Designing a minibinder against a SET domain-containing protein

Our target is a SET domain-containing protein from a Gemmatimonadota bacterium, possibly a single domain of it: MFLIPTYVGPSAIHGYGVFTAVPIAANTVIWQFVEGVDLRLSEGDLLAVPPQIRAPLRSYCYREESGAYVLCGDNAKFMNHSVRPSCDDDGVATVVPRDLPVGAELTCDYRAFDYDTINGRGEWFTATAAR

We start from this 79-residue minibinder: GEETMKERMQRYAEGGDENNEFSAIEILVLYIKLLKRHREDNGDSDESLESILSGLSSSPTLNPYARELIDLLLDFFKQ

Predicted complex (target, then binder):
């Protein structure tokens, strides 16, 4: 769950992206997993949806080390990937390392937290531009 | 009072974002939350997923993408 107000809009990176609605000071934690807002999905949970929407659904997920698929329940699922991200992840939380102005795009490096990307297994877990 | 899961799904389905793909994905997120709660309650909920989806599907202002998703979910759930 984002801990600061955000909005979705057109991105210079790809399609739509996530932007901060407020100035963010350096070293602010802006996202943490929140039970009841964010979802951990098993393989059985994915099979409970129609086959036609399983791949789209997975494209909004990242993979934890435990093997669970995490679906963010808010705007965080739309955050774009960047090799020079505005946000840092340590596997527990998302932190902004430098001051960001209102309207800055929030981006992350999927290699920092997506278990399939870290282990080179990301072909079916590779984030789409929408993620 | 506090918004029920059904009321939340209906608000998203009837929202002003009729041409916005994000309305459909938000319905999917709510559907999955309802499905997981239904499994945890072991069917003790008075309101079934089918009843909730059917109620949303009958809305005259339903977003076209949301309608397609709801119809697909209903067909899958009923099989």
């Amino acid at each position: 769950m984002f801990l600061i107000p955000t909005y979705v809009g057109p991105s210079a990176i790809h399609g739509y992206g996530v932007f901060t609605a407020v100035p963010i000071a350096a070293n602010t934690v802006i996202w943490q997993f929140v039970e009841g807002v964010d979802l951990r999905l098993s393989e059985g949970d994915l099979l409970a949806v129609p086959p036609q929407i399983r791949a789209p659904l997975r494209s909004y997920c990242y993979r934890e080390e435990s093997g669970a698929y995490v679906l963010c329940g808010d705007n965080a699922k739309f955050m774009n990937h960047s090799v020079r991200p505005s946000c840092d992840d340590d596997g527990v939380a998302t932190v902004v390392p430098r001051d960001l102005p209102v309207g800055a795009e929030l981006t992350c490096d999927y290699r920092a937290f997506d278990y399939d990307t870290i282990n080179g297994r990301g072909e079916w877990f590779t984030a789409t531009a929408a993620r | 009072g506090e918004e029920t899961m059904k009321e939340r799904m209906q608000r998203y389905a009837e929202g002003g974002d009729e041409n916005n793909e994000f309305s459909a994905i938000e319905i999917l997120v709510l559907y999955i939350k309802l499905l997981k709660r239904h499994r945890e309650d072991n069917g003790d909920s008075d309101e079934s997923l089918e009843s909730i989806l059917s109620g949303l599907s009958s809305s005259p202002t339903l977003n076209p993408y949301a309608r397609e998703l709801i119809d697909l979910l209903l067909d899958f759930f009923k099989q």

The site combines greasy target side chains, including Leu41, Val49, Ile53, Leu57 and Phe78, with charged Asp45 and Lys77. The binder meets it with helix 2, while helix 4 lies against the stretch around the target's Pro50. Every structure and verdict here comes from prediction, with no affinity measured. A script chooses the mutations, and each candidate is built on and compared with the best design so far, the incumbent.

We begin in helix 2. Following F22Y+I25L, the complex is predicted to be about equally stable. The binder's Tyr22 keeps the target's Val8 and Phe78 but loses Tyr16, while Leu25 meets the target's Tyr60, Lys77 and Phe78 just as isoleucine does. Similar side chains seem to do similar work, and the starting design stays.

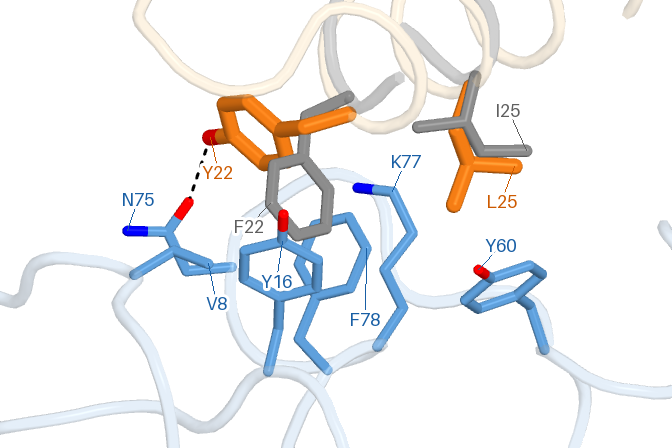
F22Y+I25L near the target's Val8, Tyr16, Tyr60, Lys77 and Phe78, with old side chains gray, new ones orange and target residues blue. These views use one predicted model apiece and draw its polar contacts as dashes; the text follows the consensus of the predictions, so the two can differ.

The I25R+L28I+L73K change is predicted to hurt binding badly, and no reliable pose emerges. In the incumbent, binder Ile25 rests on the target's Tyr60, Lys77 and Phe78, Leu28 on its Ile53 and Leu57, and helix 4's Leu73 on its Pro50. Putting two positive charges into these contacts, one beside a lysine, is a plausible cause.

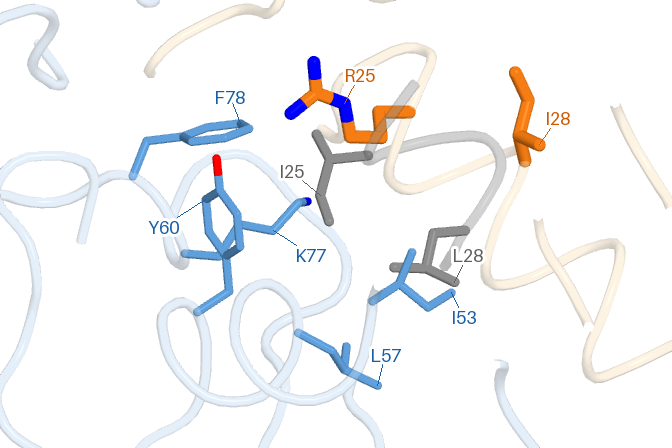
I25R and L28I laid onto the earlier design's pose, with the target's Ile53, Leu57, Tyr60, Lys77 and Phe78.

Given L72F+L73Y, we would expect greatly diminished binding. Both original helix 4 leucines touch the target's Pro50, and Leu72 also reaches its Gln52. Two aromatic rings may be too bulky here, though without a trustworthy pose we cannot see a clash.

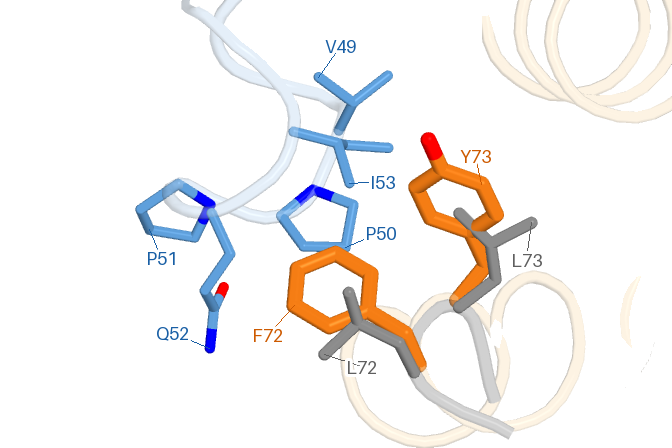
L72F+L73Y laid onto the earlier design's pose, beside target residues Val49 through Ile53.

Relative to the incumbent, Y31Q+L69R makes a far poorer predicted binder, again with no dependable placement. Binder Tyr31 in helix 2 normally covers the target's Val49, and Leu69 in helix 4 covers its Ile53. Polar replacements probably make poor partners for those hydrocarbon side chains.

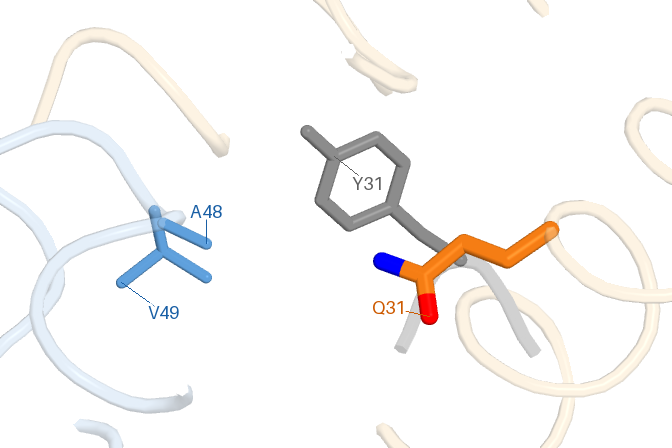
Y31Q laid onto the earlier design's pose, near the target's Ala48 and Val49.

The E26N+I32L variant is predicted to leave the binder better able to bind, and it becomes the incumbent. Binder Asn26 trades a salt bridge to the target's Lys77 for a hydrogen bond. Leu32 keeps the target's Leu41 and Leu57 but gives up Leu39 and Val49. Next door, binder Lys33 adds a hydrogen bond to the backbone of target Gly36 and leans on Val37. That may help, but the mutated residues' own contacts do not explain the gain.

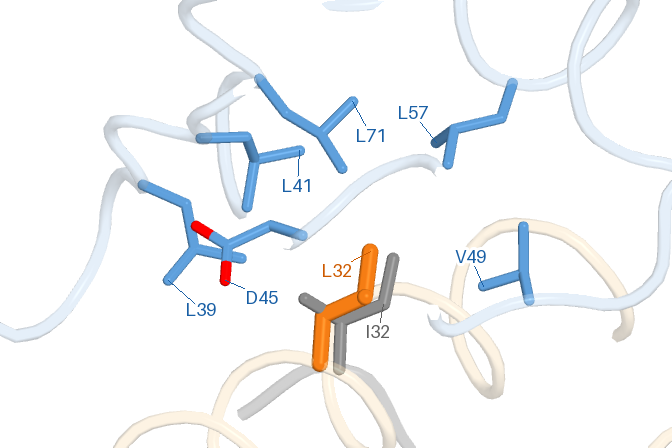
I32L among the target's Leu39, Leu41, Val49 and Leu57.

Following F22R+L28M+F76Y, the modelled complex is less stable. Binder Arg22 retains only the target's Phe78, losing Val8 and Tyr16. In helix 4, Tyr76 finds no lasting contact, whereas phenylalanine spans target Ala48 through Pro51. Binder Met28 adds the target's Val49 and binder Glu21 gains a hydrogen bond to its Tyr60, but the lost ring contacts apparently matter more.

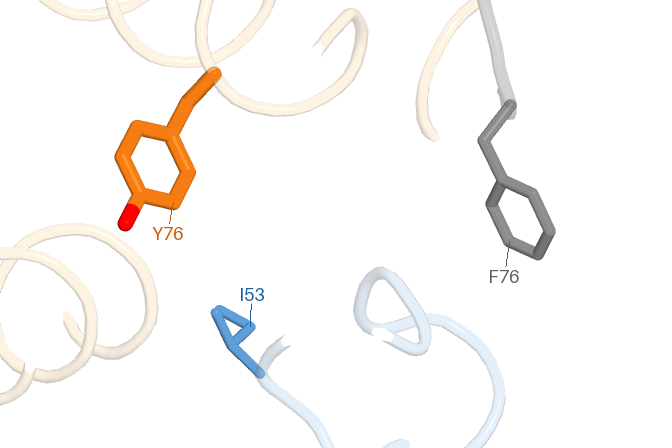
F76Y near the target's Ile53, with the old binder laid onto the new pose.

The K33Y+L73F change is expected to hurt binding severely, leaving the pose uncertain. Binder Lys33 normally donates hydrogen bonds to the backbone of target Gly36 and Val37 while lying along Leu39. A rigid tyrosine is unlikely to copy that, although the ring replacing binder Leu73, by the target's Pro50, could also be responsible.

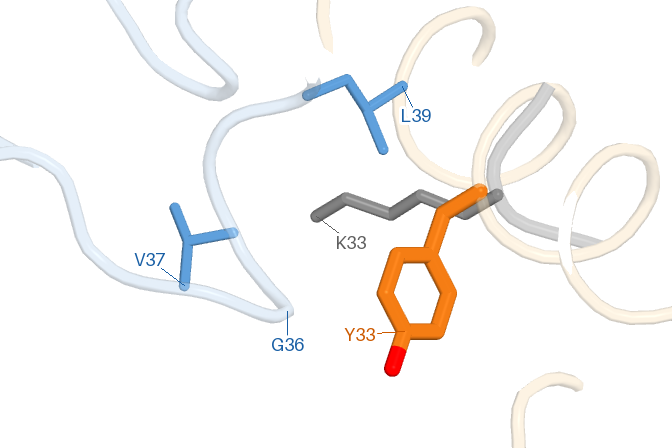
K33Y beside the target's Gly36, Val37 and Leu39.

Given K36R+F76H, we would expect improved binding, so both mutations are carried forward. In helix 2, Arg36 preserves the lysine's salt bridge to target Asp45 and its hydrogen bond to the Arg40 backbone. Binder His76 still lies against the target's Val49 and Pro50, and although it gives up Pro51, it now hydrogen bonds to the Ala48 backbone. A compact, polar ring seems to suit this edge of the site, though the credit belongs to the pair.

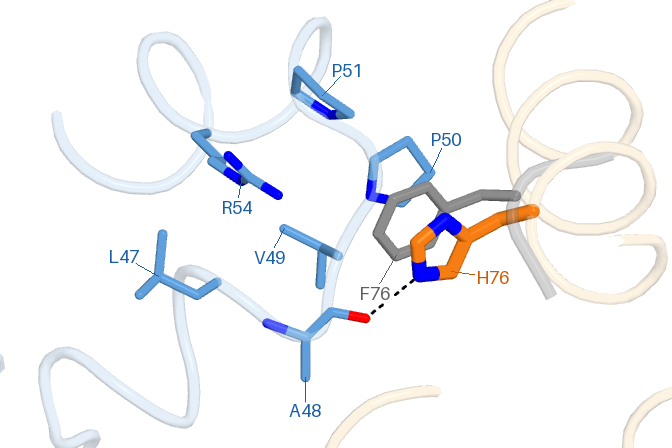
F76H beside the target's Leu47, Ala48, Val49, Pro50 and Pro51.

Relative to this new incumbent, E21K+V29A+L69I makes a much poorer predicted binder. Binder Lys21 settles on the target's Tyr16, which glutamate only grazes, and Ile69 keeps the contact with target Ile53. Binder Ala29 holds the target's Leu71 but no longer reaches Lys77. A gap in the middle of helix 2 may be the cost, though so small a contact change hardly accounts for the drop.

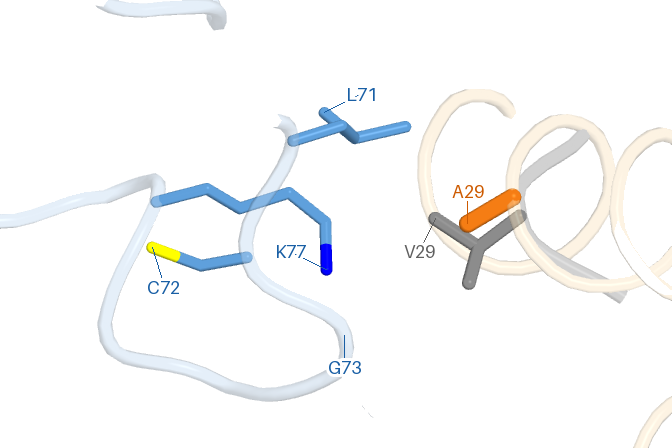
V29A near the target's Leu71, Gly73 and Lys77.

The E21L+I25V+K33I variant is predicted to be far less able to bind, and has no convincing pose. Binder Glu21 has little contact to lose. Valine, however, shortens the side chain facing the target's Tyr60 and Phe78, and isoleucine cannot make lysine's hydrogen bond to the target's Val37 backbone. Either could matter.

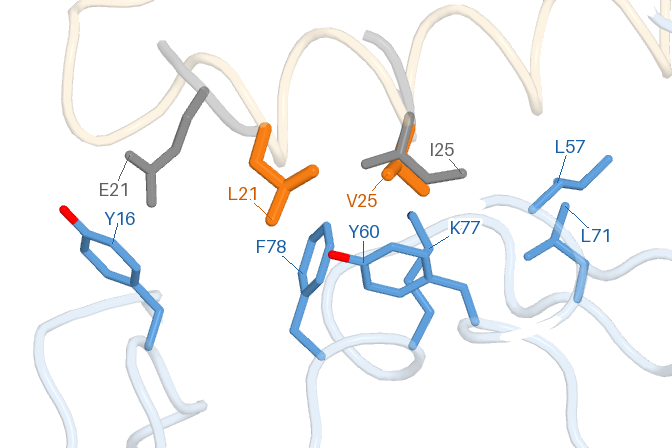
I25V and E21L near the target's Tyr16, Tyr60, Lys77 and Phe78.

Following I25V+L32F+K33I, the complex is predicted to be much less stable, and its arrangement is unresolved. This candidate enlarges binder Leu32, which sits on the target's Leu41 and Leu57. It also repeats two mutations from the previous candidate, so we cannot judge the phenylalanine from it.

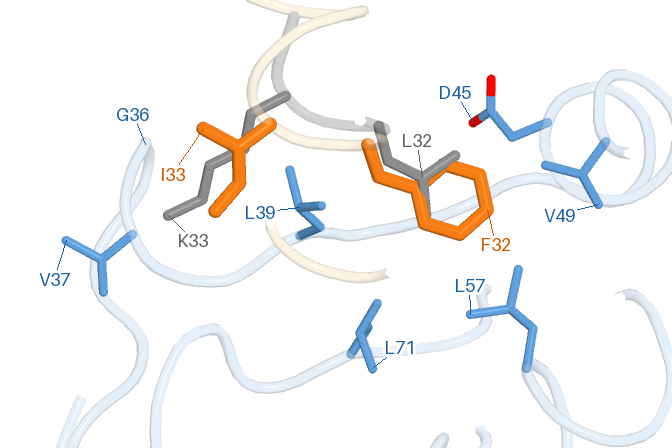
L32F and K33I laid onto the earlier design's pose, with the target's Val37, Leu39, Asp45, Val49 and Leu57.

The N19P+I25M+L32F change is predicted to help binding greatly, and all three mutations enter the incumbent. Binder Pro19, in a loop, keeps the asparagine's contact with target Tyr16. The long, flexible Met25 holds the target's Tyr60, Lys77 and Phe78 and extends to Pro56 and Leu57. Binder Phe32 adds the target's Asp45 and Val49 to Leu41 and Leu57. Binder Tyr31 gains a hydrogen bond to the target's Ala48 backbone, while His76 loses its own. Fuller packing along helix 2 is the likely explanation, and the previous candidate's trouble now seems to lie with I25V, K33I or both.

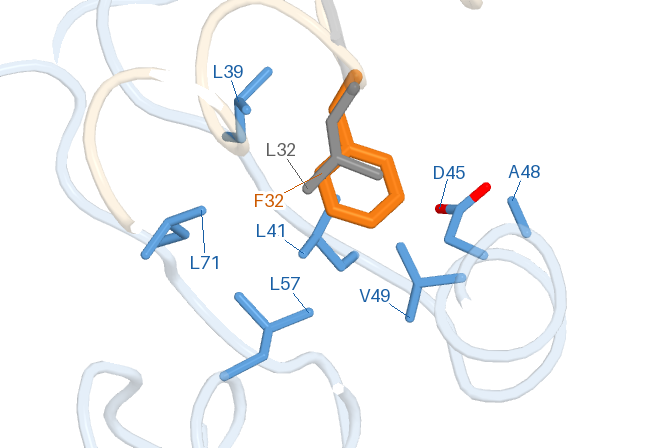
L32F among the target's Leu41, Asp45, Val49 and Leu57.

Given F22V+K33Q, we would expect sharply diminished binding. Binder Val22 touches the target's Phe78 but falls short of Val8 and Tyr16. Binder Gln33 keeps the target's Leu39 and the hydrogen bond to the Val37 backbone, but loses the bond to Gly36 and the packing against Val37. Both replacements may simply lack the reach.

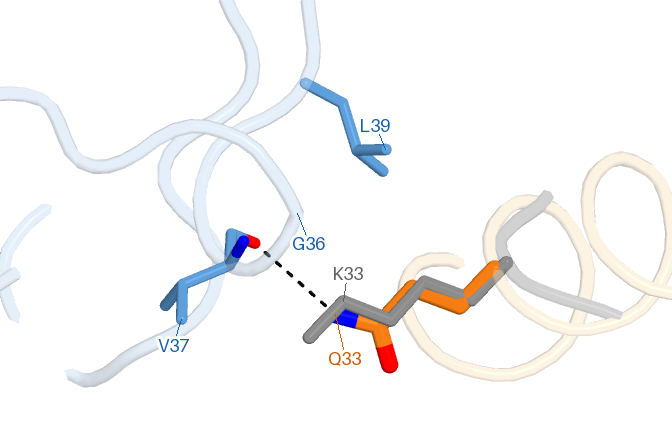
K33Q beside the target's Gly36, Val37 and Leu39.

Relative to the incumbent, F32A+L35A+R36A makes a far poorer predicted binder that cannot be placed reliably. Binder Leu35 only brushes the target's Ala48. The likelier losses are the Phe32 ring, set among the target's Leu41, Val49 and Leu57, and the Arg36 links to its Asp45 and Arg40 backbone. Alanine can supply neither.

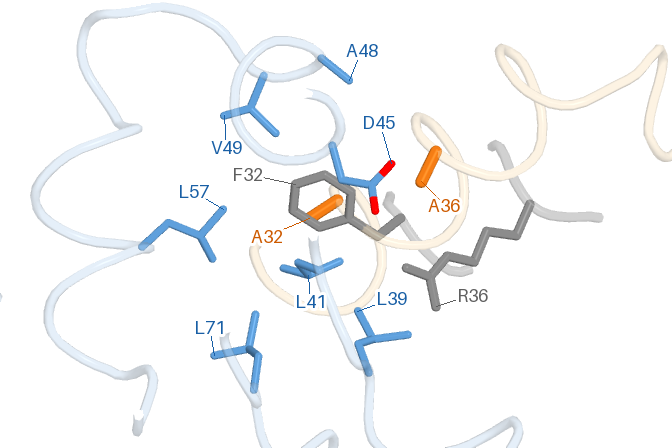
F32A and R36A near the target's Leu39, Leu41, Asp45, Val49 and Leu57.

The Y31F+K33Q variant is expected to leave the binder much less able to bind. Without the hydroxyl, binder Phe31 loses both the hydrogen bond and the packing with target Ala48, keeping only Val49. Binder Gln33 again misses the target's Gly36 backbone. Polar attachments to the target's main chain appear valuable, though we cannot separate these two.

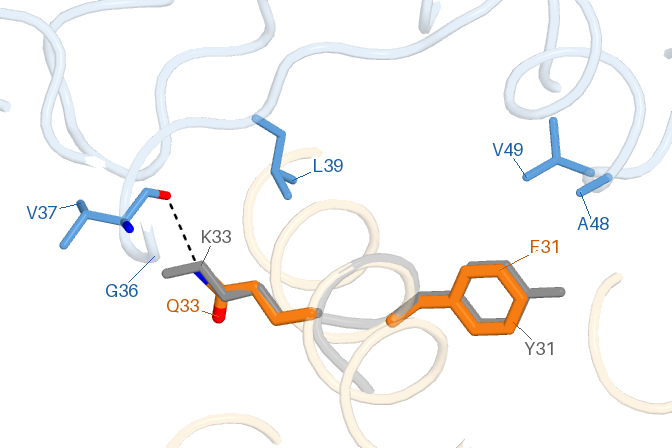
K33Q and Y31F with the target's Gly36, Val37, Leu39, Ala48 and Val49.

Following V29A+Y31F, the modelled complex is far less stable. Binder Ala29 retains the target's Leu71 but loses Gly73, and Phe31 lets go of its Ala48 and scarcely meets Val49. Binder His76 regains a hydrogen bond to that Ala48 backbone, apparently without compensating. Each mutation has now appeared in two weaker candidates, which is suggestive, but neither has been tried alone.

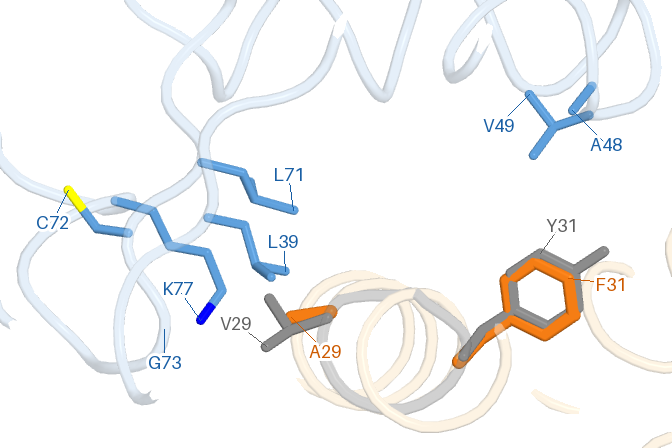
V29A+Y31F with the target's Ala48, Val49, Leu71 and Gly73.

The E21D+F22D change is predicted to hurt binding heavily. In the incumbent, binder Glu21 hydrogen bonds to the target's Tyr60, and Phe22 lies among its Val8, Tyr16 and Phe78. Neither aspartate holds a steady contact. The first is probably too short, and the second offers a charge to a hydrophobic patch.

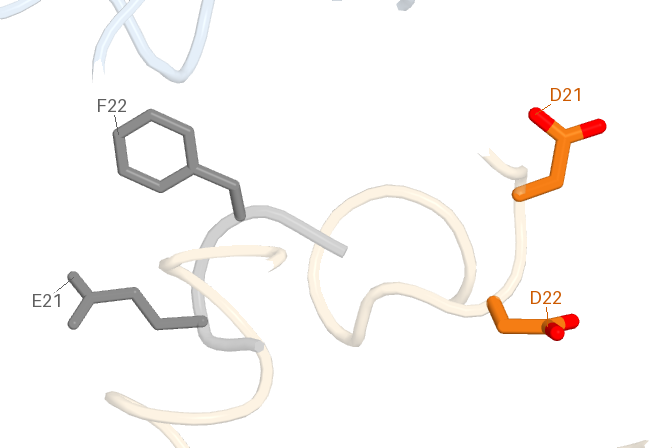
F22D and E21D with the old binder laid onto the new pose, where no target residue is close enough to be drawn.

The best design overall therefore carries N19P+I25M+E26N+L32F+K36R+F76H. It has a confidently modelled interface and is predicted to bind far better than the start: GEETMKERMQRYAEGGDEPNEFSAMNILVLYFKLLRRHREDNGDSDESLESILSGLSSSPTLNPYARELIDLLLDHFKQ

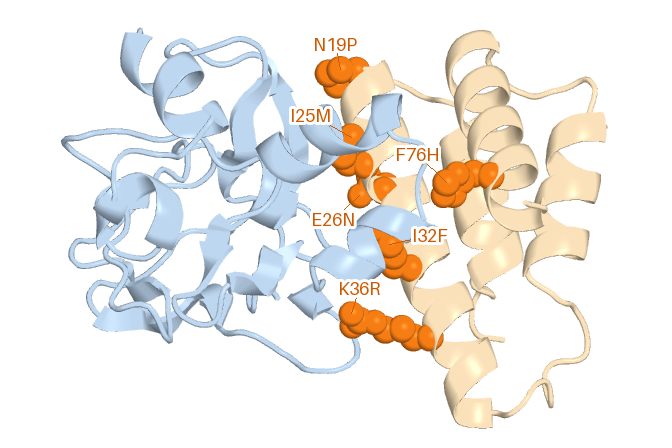
The whole final complex, with the target pale blue, the binder pale orange and side chains that differ from the start as orange spheres.

So what does this target want? Since the mutations come in groups, each preference is an inference. The predictions favor a well-filled hydrophobic face on helix 2: an aromatic ring at binder position 22 for the target's Val8 and Phe78, methionine at 25 reaching Leu57 and Tyr60, leucine at 28 on Ile53, valine at 29 on Leu71, and phenylalanine at 32 among Leu41, Val49 and Leu57.

Around that face, they favor hydrogen bond donors aimed at the target's backbone: binder Tyr31 to Ala48, Lys33 to Gly36 and Val37, Arg36 to Arg40, and His76 to Leu47 and Val49. Binder Arg36 also pairs with the target's Asp45, while neutral Asn26 suffices opposite its Lys77. The predictions disfavor combinations that shrink the helix 2 side chains, remove those donors, put charges on the greasy patches, or place aromatic rings at binder positions 72 and 73.